# Fitting a minibinder to a greasy patch ringed by charges

How do you cover an oily surface without burying the charges around it unpaired? That is the problem posed by this DUF3486 family protein from Nitrospirales, whose helices display isoleucine, tryptophan and methionine among lysines, arginines and acids. All structures and binding effects here are model predictions, not experimental findings.

Target sequence: MSGKTSLAPKNRKRKTEGPSTPRFVPGLGDLVDRLTVDQLKEAFHESIRTAVRTEIADLEHDIDGWADRHQIKMSGRNVRIIIVLAQINYEIWMCKEGMMAEPNRYDQWLRRAHQLNGIRNQMKNLLLAVVQSGTRVCRASNVSVDDLKDWNIQL

Starting binder, 74 residues: MKFKYKLTLEDVFFLAELFGDFFDDEQDVEFLSKIFKAIGLSDDEFVEFLEENFVDKNPVVKRFIERYKKRKKK

A model of the two together, with the target as the first chain:
């Protein structure tokens, strides 16, 4: 970006001349993940509900934009992945509550938190892979069955 | 709050990042504060962590930071 002409030092500062927009934008997996967490907050926590509803509307708008730009086709498998992600995020919420209630069992709660976060990340990756690949039957089978053992499901 | 098991810095940061998405009450933030203190981190270090990781993400965290800064000014 060396094509600009030399300029004299400026005597005043412009806020709008800050850094460019970030090069990283959230993917579909991140947007859906945030939406599933915010849905729990809207449903269960009155004190932040107004702010959460504003964020939910923004997430809905951004997801619609992703779907439009990427011509996303909502398959039954994608719906299942979203449902699993929502349920896993509920389990993470309950893990937080459990650790607060029973800090003397911290190692058990920490191990569970790691397991749940692993499954959460797998679901987010499956949503990302759907956008990038379109049709990847083998990718649907890459989710570890052992990580989902308590749910007795196959993705 | 007493923990039976030795916490590492990595454990605390993992929990902070994971549970921070789910904070819906200032008691959640207070709990995390106690975890940070249990490994020897100061309130200023905790607030710096919150600012770096939760800025504009979570109104509960934002209110906690604002309340902390008001008390520190006094």
């Amino acid at each position: 970006m060396s094509g600009k002409t030399s300029l004299a030092p400026k005597n005043r500062k412009r806020k709008t001349e800050g850094p460019s927009t970030p090069r990283f934008v959230p993917g579909l997996g991140d947007l859906v993940d945030r939406l599933t967490v915010d849905q729990l907050k809207e449903a269960f926590h009155e004190s932040i509900r107004t702010a959460v509803r504003t964020e939910i509307a923004d997430l809905e708008h951004d997801i619609d934009g992703w779907a439009d730009r990427h011509q996303i086709k909502m398959s039954g498998r994608n719906v299942r992945i979203i449902i699993v992600l929502a349920q896993i995020n509920y389990e993470i919420w309950m893990c937080k509550e459990g650790m607060m209630a029973e800090p003397n069992r911290y190692d058990q709660w920490l191990r569970r938190a790691h397991q749940l976060n692993g499954i959460r990340n797998q679901m987010k990756n499956l949503l990302l892979a759907v956008v990038q690949s379109g049709t990847r039957v083998c990718r649907a089978s890459n989710v570890s069955v052992d990580d989902l053992k308590d749910w007795n499901i196959q993705l | 709050m007493k923990f039976k098991y030795k916490l590492t810095l990595e454990d605390v940061f993992f929990l902070a990042e994971l549970f921070g998405d789910f904070f819906d009450d200032e008691q959640d933030v207070e709990f995390l504060s106690k975890i940070f203190k249990a490994i020897g981190l100061s309130d200023d270090e905790f607030v710096e962590f919150l600012e770096e990781n939760f800025v504009d993400k979570n109104p509960v965290v934002k209110r906690f930071i604002e309340r902390y800064k008001k008390r520190k000014k006094k």

The binder's first helix lays Phe14, Leu15, Leu18, Phe19 and Phe22 across a target surface that includes Ile92, Trp93, Met99, Leu110 and Ala113. Each trial mutates the running best binder, initially this one, and is judged against it.

## Trial 1: Leu15His, Phe22Glu, Asp25Trp

If only improved binders merit the budget, does this variant qualify?

Prediction: It doesn't; binding falls sharply.

No reliable complex emerges. Binder Leu15 ordinarily covers target Met99 and Leu110, Phe22 meets target Ile92 and Trp93, and loop residue Asp25 touches target His45. Polar replacements at 15 and 22 probably suit those greasy surroundings poorly.

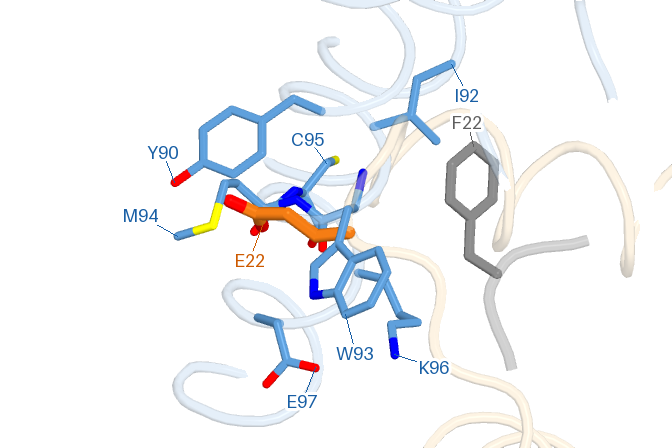
Phe22Glu overlaid on the earlier pose near target Ile92, Trp93 and Lys96, with the old side chain gray, the new orange and target residues blue. These views use one predicted model apiece and draw its polar contacts as dashes; the description keeps to bonds found in a majority of the models.

## Trial 2: Lys4Arg, Phe22Tyr, Phe23His

How do these mutations rate for binding?

Prediction: Very harmful, most likely.

The binder finds no convincing placement. Its loop residues Lys4 and Phe23 only graze the target beforehand, so suspicion falls on tightly surrounded Phe22, where even an added hydroxyl may not fit.

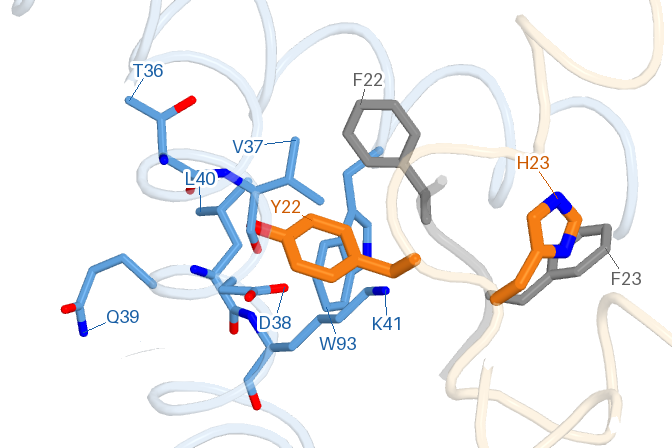
Phe22Tyr and Phe23His overlaid on the earlier pose near target Val37, Lys41 and Trp93.

## Trial 3: Leu15Gln, Leu18Pro, Asp28Glu

If the binder carried these mutations, would it bind more strongly?

Prediction: No, it would weaken instead.

The binder shifts. Its Gln15 trades nonpolar packing for a hydrogen bond to target Tyr106, Pro18 loses target Ile92, and second-helix Glu28 gives up the salt bridge to target Lys96. New hydrogen bonds apparently don't compensate, and proline may distort the first helix.

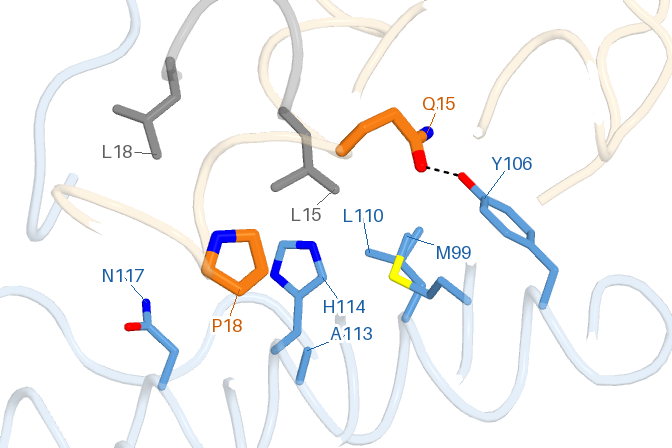
Leu18Pro and Leu15Gln near target Tyr106 and Ala113, with the old binder overlaid on the new pose.

## Trial 4: Phe3Met, Leu18Glu, Phe31Tyr

Is this combination deleterious to binding?

Prediction: Yes, severely.

The variant has no dependable pose. In the running best, Phe3 touches target Tyr106, Phe31 covers target Met99 and Met100, and Leu18 sits against target Ile92 and Ala113. Burying a charge at 18 is plausibly the largest cost.

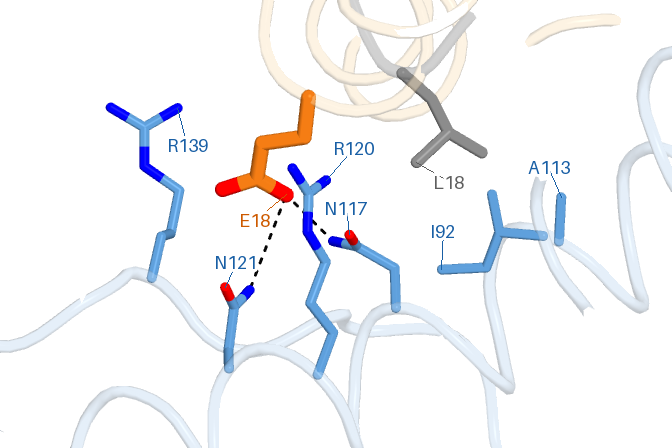
Leu18Glu near target Ile92, Ala113 and Asn117.

## Trial 5: Leu18Phe, Phe19Met, Asp24Pro, Phe31Ile

Could you tell me whether these mutations improve affinity?

Prediction: No, affinity drops steeply.

No clear binding mode remains. Binder positions 18, 19 and 31, which cover target Ile92, Cys95 and Met99 between them, stay hydrophobic, so shape may matter too. Proline also removes the charge that pairs binder Asp24 with target Lys96.

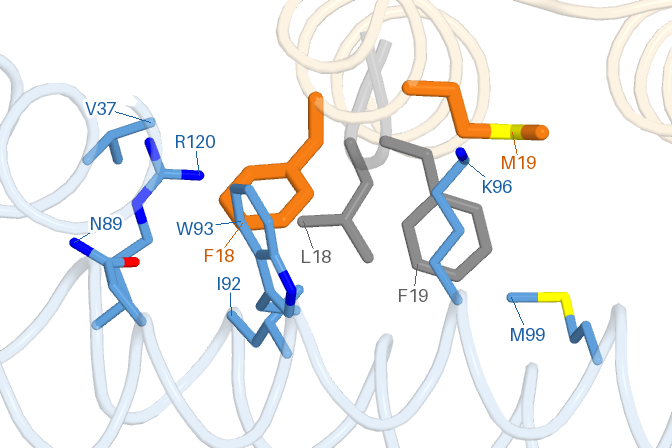
Leu18Phe and Phe19Met near target Ile92, Lys96 and Met99.

## Trial 6: Asp24Val, Lys34Asn

Does this pair leave affinity unchanged?

Prediction: No, affinity actually increases.

Binder Asp24, in the loop after the first helix, forms a salt bridge with target Lys96 but lies near target Glu97, a like charge. Valine gives up that bridge and a backbone hydrogen bond, keeps packing against target His45 and Trp93, and adds target Lys41 and Ile48. Binder position 34 makes no lasting contact either way, so better packing and less repulsion at 24 are the likelier explanation. Both mutations carry forward.

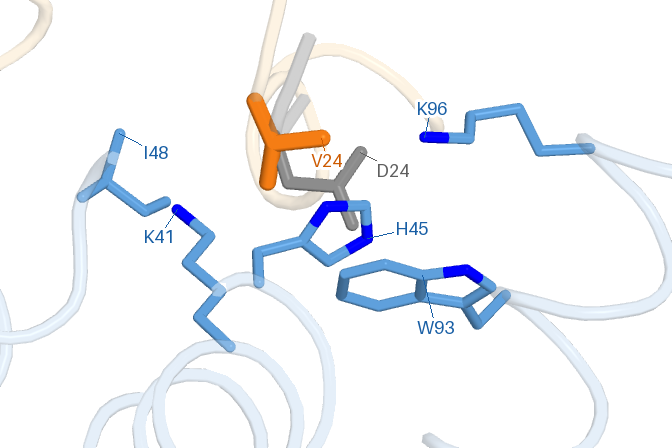
Asp24Val among target Lys41, His45, Ile48 and Trp93.

## Trial 7: Phe3Tyr, Tyr5Phe, Glu17Arg, Gln27Glu

Does this set earn a place in a budget reserved for better binders?

Prediction: It does; binding goes up.

In the binder's N-terminal loop, residue 5 moves from target Asp107 and Leu110 to target Met99, Pro103 and Tyr106, a good surface for a ring. Binder Tyr3 meets target Pro103, and binder Lys6 gains a backbone hydrogen bond to target Tyr106. Binder Glu27 settles against target Met100, while Arg17 has no steady partner. The repacked loop may explain the gain, but no mutation is isolated. All four join the running best.

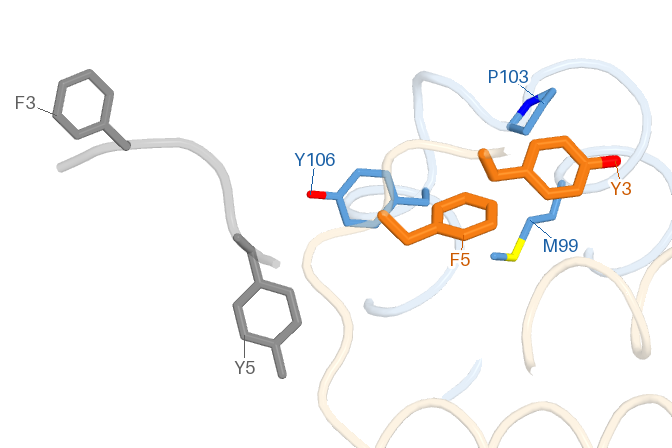
Tyr5Phe and Phe3Tyr near target Met99, Pro103 and Tyr106, with the old binder overlaid on the new pose.

## Trial 8: Leu7Ile, Phe13Leu

How does this pair rate as a change to binding?

Prediction: Harmful, most likely.

Binder residue 7 still touches target Tyr106, but binder Phe5 loses target Met99 and Pro103. Isoleucine branches close to the backbone and may reshape the loop. First-helix residue 13 also loses its contact with the target's own Leu7.

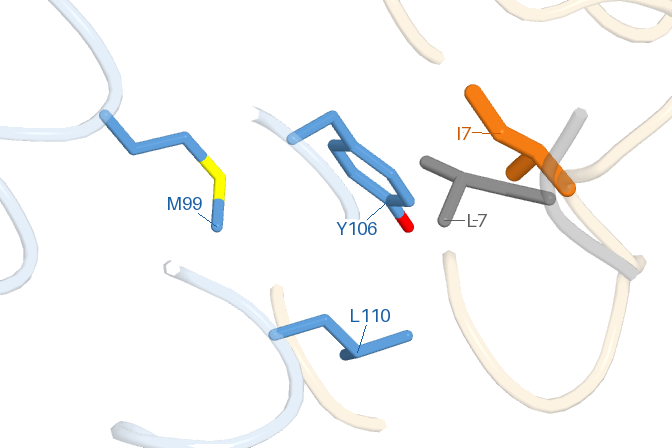
Leu7Ile beside target Met99, Tyr106 and Leu110.

## Trial 9: Asp11Glu, Val29Phe, Ser42Thr

With these mutations, would the binder hold on more tightly?

Prediction: Yes, binding would get stronger.

First-helix Glu11 rests on target Leu110 just as aspartate does, and binder positions 29 and 42 stay off the interface. Elsewhere, binder Asp28 and Phe31 gain packing against target Lys96, and Pro59 reaches target Glu55, though Phe19 loses target Met99. The mutated residues' own contacts don't explain the gain. All three mutations are kept.

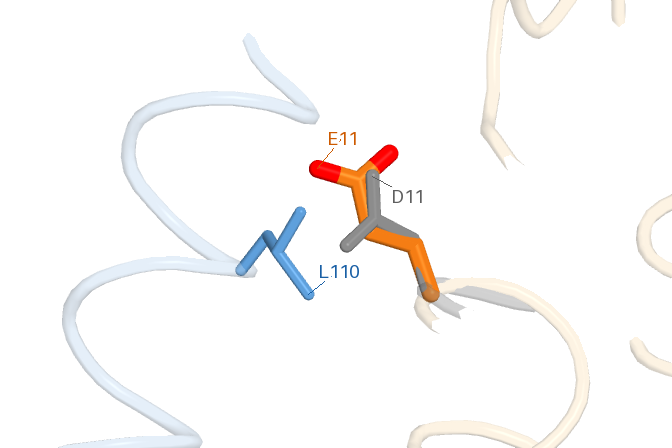
Asp11Glu beside target Leu110.

## Trial 10: Leu7Ile, Phe49Tyr, Val55Ala, Arg63Glu

Are these mutations deleterious to binding?

Prediction: Yes, they are.

Binder Ile7 keeps target Tyr106, but Phe5 again leaves target Met99 and Pro103, and binder Lys6 loses its hydrogen bond. The other mutated positions have little or no target contact, which strengthens the suspicion that isoleucine unsettles the loop.

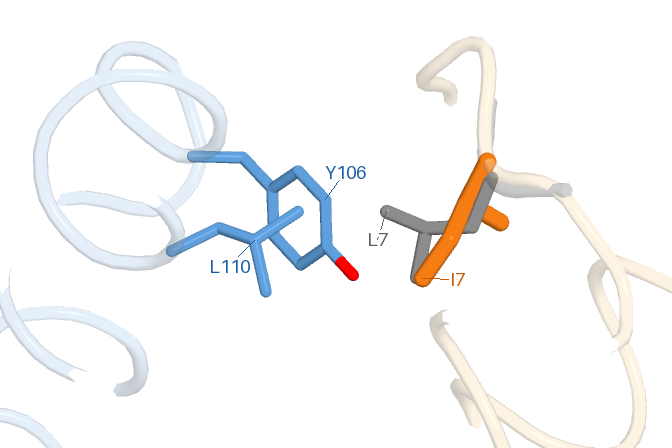
Leu7Ile beside target Tyr106 and Leu110.

## Trial 11: Lys6Pro, Phe54Leu, Lys57Asp

May I ask whether this trio improves affinity?

Prediction: No, affinity drops a long way.

Binder loop residue Asp57 forms a salt bridge with target Arg34, yet Pro6 loses the backbone hydrogen bond to target Tyr106, and binder Phe5 and Glu11 lose packing. Position 54, in the binder's third helix, has no steady target contact, so any effect there is presumably indirect.

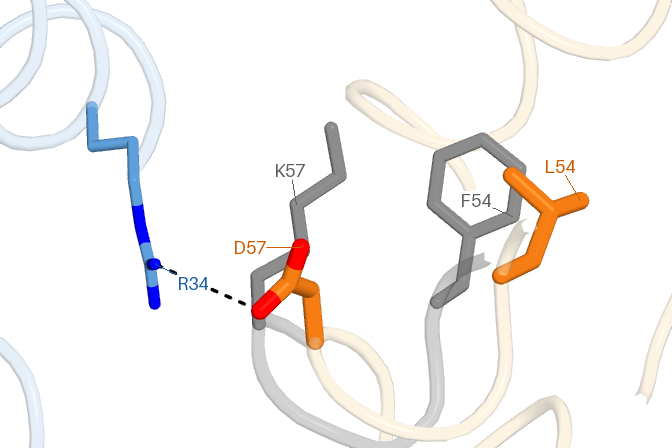
Lys57Asp and Phe54Leu with target Arg34.

## Trial 12: Lys6Tyr, Leu7Trp, Leu18Trp, Asp28Gln

Do these mutations leave affinity intact?

Prediction: No, affinity plunges.

Binder Trp18 reaches target Cys95, Lys96 and Met99, and Trp7 adds target Leu110, but the pose shifts and binder Phe19 loses target Ile92 and Cys95. The bulky ring at 18 seems to displace its neighbor. The binder also loses the hydrogen bond at 6 and the salt bridge at 28.

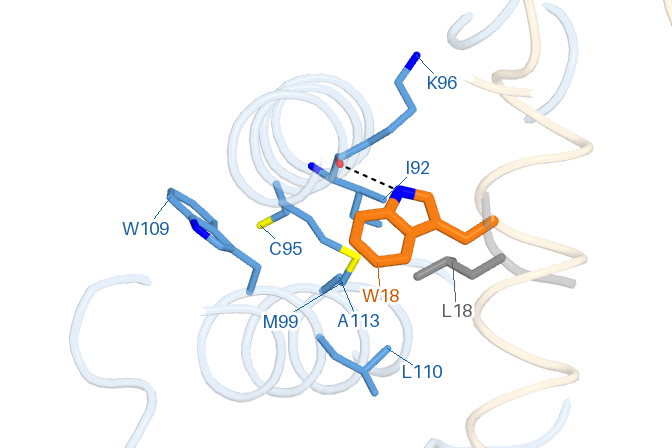
Leu18Trp among target Ile92, Cys95, Met99 and Leu110.

## Trial 13: Lys6Pro, Leu7Ile, Lys57Asp

On a budget for improvements only, does this variant qualify?

Prediction: It doesn't; binding goes far down.

Binder Pro6 and Ile7 preserve the contacts with target Tyr106, while Asp57 finds no partner. The whole binder shifts, however, taking its Phe5 off target Met99 and its Phe22 and Phe31 rings off target Lys96. That lost packing may explain the drop.

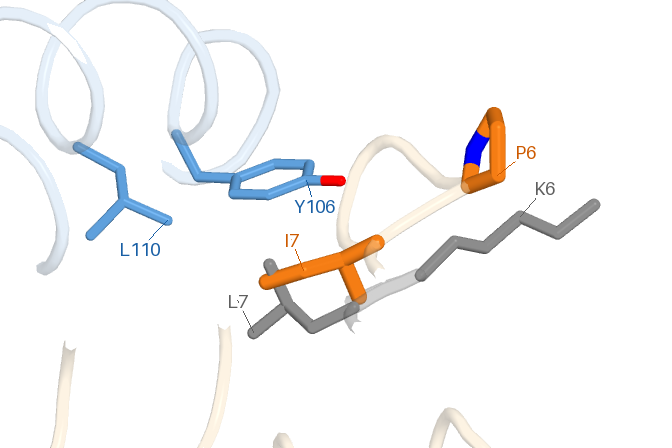
Leu7Ile and Lys6Pro near target Tyr106 and Leu110.

## Trial 14: Lys6Pro, Lys57Asp, Arg63Lys

How should we rate this combination for binding?

Prediction: Probably harmful.

Binder Asp57 pairs with target Arg34, but Pro6 lets go of target Tyr106, and binder Phe5 and Phe31 lose packing. Fourth-helix residue 63 gives up only glancing contacts. A peripheral salt bridge again seems too little compensation.

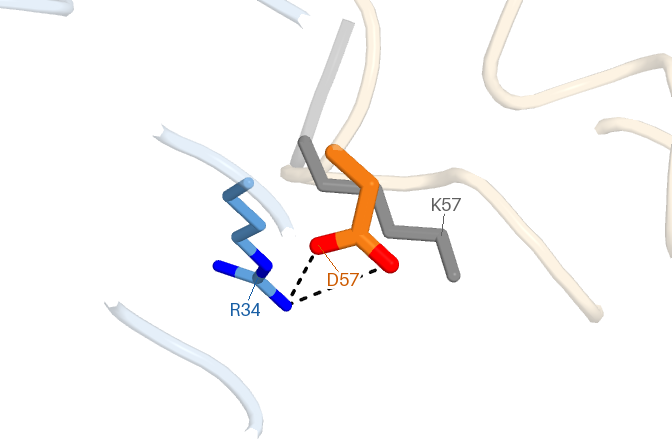
Lys57Asp with target Arg34.

## Trial 15: Phe5Tyr, Lys6Asp, Val12Ala, Ala38Ser

Would a binder carrying this set bind more strongly?

Prediction: No, binding would stay about the same.

Binder Tyr5 retains the ring's packing and adds a hydrogen bond to the backbone of target Met99. Binder Asp6 keeps the backbone bond to target Tyr106 despite its reversed charge, suggesting that lysine itself is dispensable. Binder positions 12 and 38 remain off the interface. The running best stands.

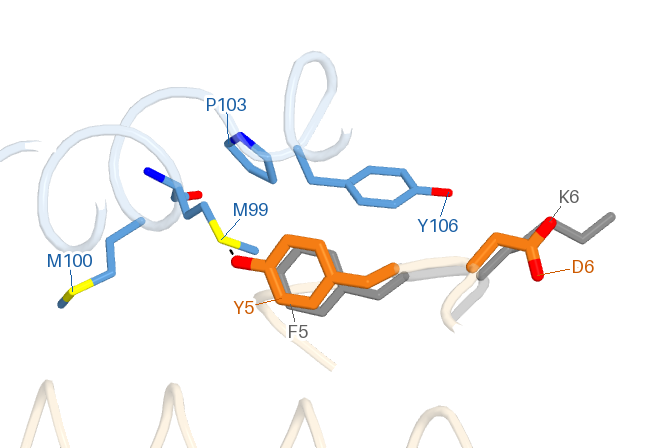
Phe5Tyr and Lys6Asp near target Met99, Pro103 and Tyr106.

## Trial 16: Phe54Leu, Lys57Asp

Is this pair deleterious to binding?

Prediction: Yes, strongly.

Neither new side chain holds a target contact, yet the binder moves: its Phe5 leaves target Met99 and Pro103, and its Leu18 leaves target Ala113. Local contacts don't account for this; a disturbance of the binder's own fold might.

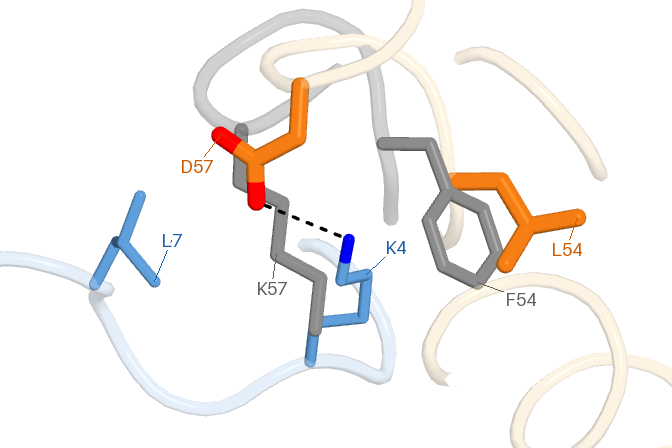
Lys57Asp and Phe54Leu with target Lys4 and Leu7, the old binder overlaid on the new pose.

## Trial 17: Phe5Leu, Lys6Met

Can you tell me whether these loop mutations improve affinity?

Prediction: No, affinity drops.

Binder Leu5 keeps none of the ring's contacts with target Met99, Pro103 and Tyr106, and Met6 exchanges the hydrogen bond to target Tyr106 for packing. Position 5 appears to prefer an aromatic ring, though its effect isn't isolated.

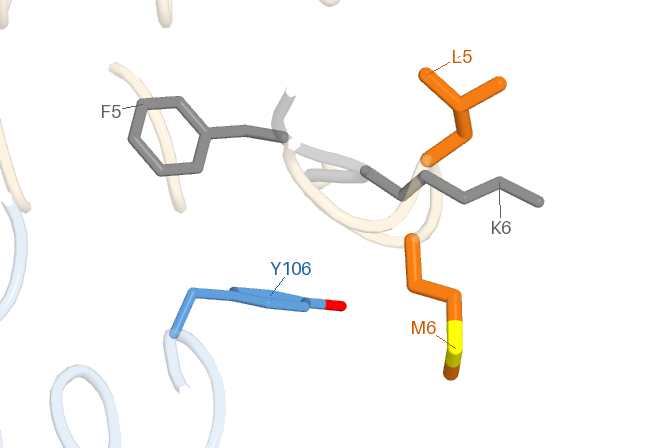
Phe5Leu and Lys6Met near target Tyr106, with the old binder overlaid on the new pose.

## Trial 18: Phe5Tyr, Phe22Gln, Glu27Gln, Asp56Pro

Does affinity stay intact with these mutations?

Prediction: No, it falls dramatically.

No trustworthy pose results. Binder Tyr5 is tolerated in trial 15, and Glu27 and Asp56 sit at the interface's edge. The likeliest cause is a polar amide replacing the Phe22 ring against target Val37, Ile92 and Trp93.

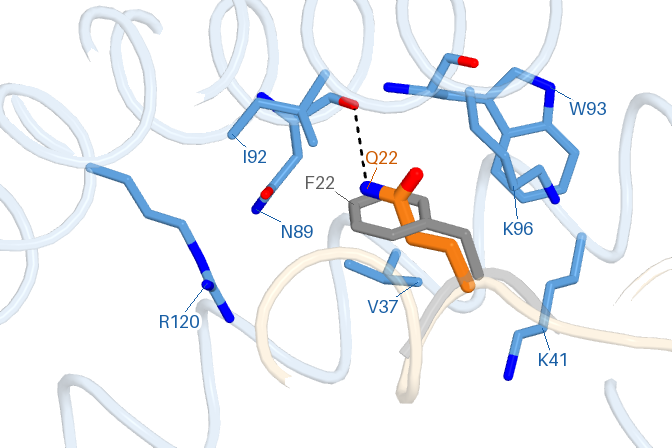
Phe22Gln among target Val37, Ile92 and Trp93.

## Trial 19: Phe5Asn, Phe22Met, Phe23Lys

If I can only fund stronger binders, does this one qualify?

Prediction: It doesn't; binding drops heavily.

The complex cannot be placed with confidence. The binder loses three rings, including those against target Pro103 and Trp93. Flexible methionine may be a poor substitute for flat phenylalanine at 22, but the blame can't be apportioned.

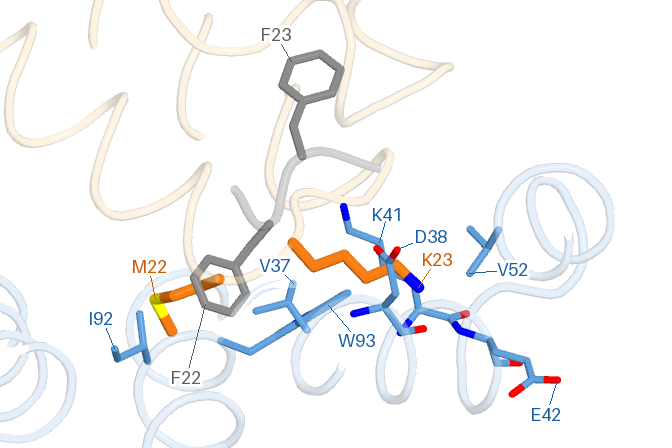
Phe22Met and Phe23Lys overlaid on the earlier pose near target Val37, Lys41 and Trp93.

## What this target wants

The overall best is the trial 9 design, predicted to bind far better than the start. It carries Phe3Tyr, Tyr5Phe, Asp11Glu, Glu17Arg, Asp24Val, Gln27Glu, Val29Phe, Lys34Asn and Ser42Thr.

Final sequence: MKYKFKLTLEEVFFLARLFGDFFVDEEDFEFLSNIFKAIGLTDDEFVEFLEENFVDKNPVVKRFIERYKKRKKK

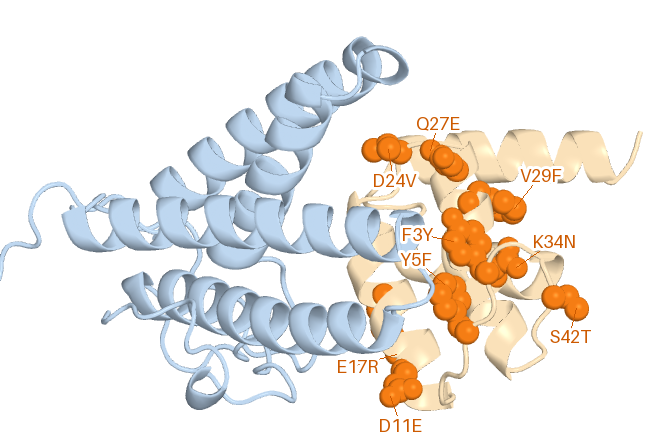
The final complex, with the target pale blue, the binder pale orange and side chains that differ from the start as orange spheres.

The predictions favor a closely fitted hydrophobic face of binder Phe14, Leu15, Leu18, Phe19 and Phe22, backed by Phe31. At one end they favor a small nonpolar residue, Val24, against target Ile48 and Trp93. At the other they favor rings at binder positions 3 and 5 around target Pro103, with Leu7 and the position 6 backbone hydrogen bond holding target Tyr106. Binder Asp21 and Asp28 supply flanking salt bridges to target Arg120 and Lys96.

Since mutations always come in groups here, the warnings are inferences. The predictions disfavor polar or reshaped side chains on the hydrophobic face, especially at 18 and 22, along with proline at 6, isoleucine at 7, and Phe54Leu paired with Lys57Asp. They favor preserving the existing packing over adding bulk or a peripheral salt bridge at its expense.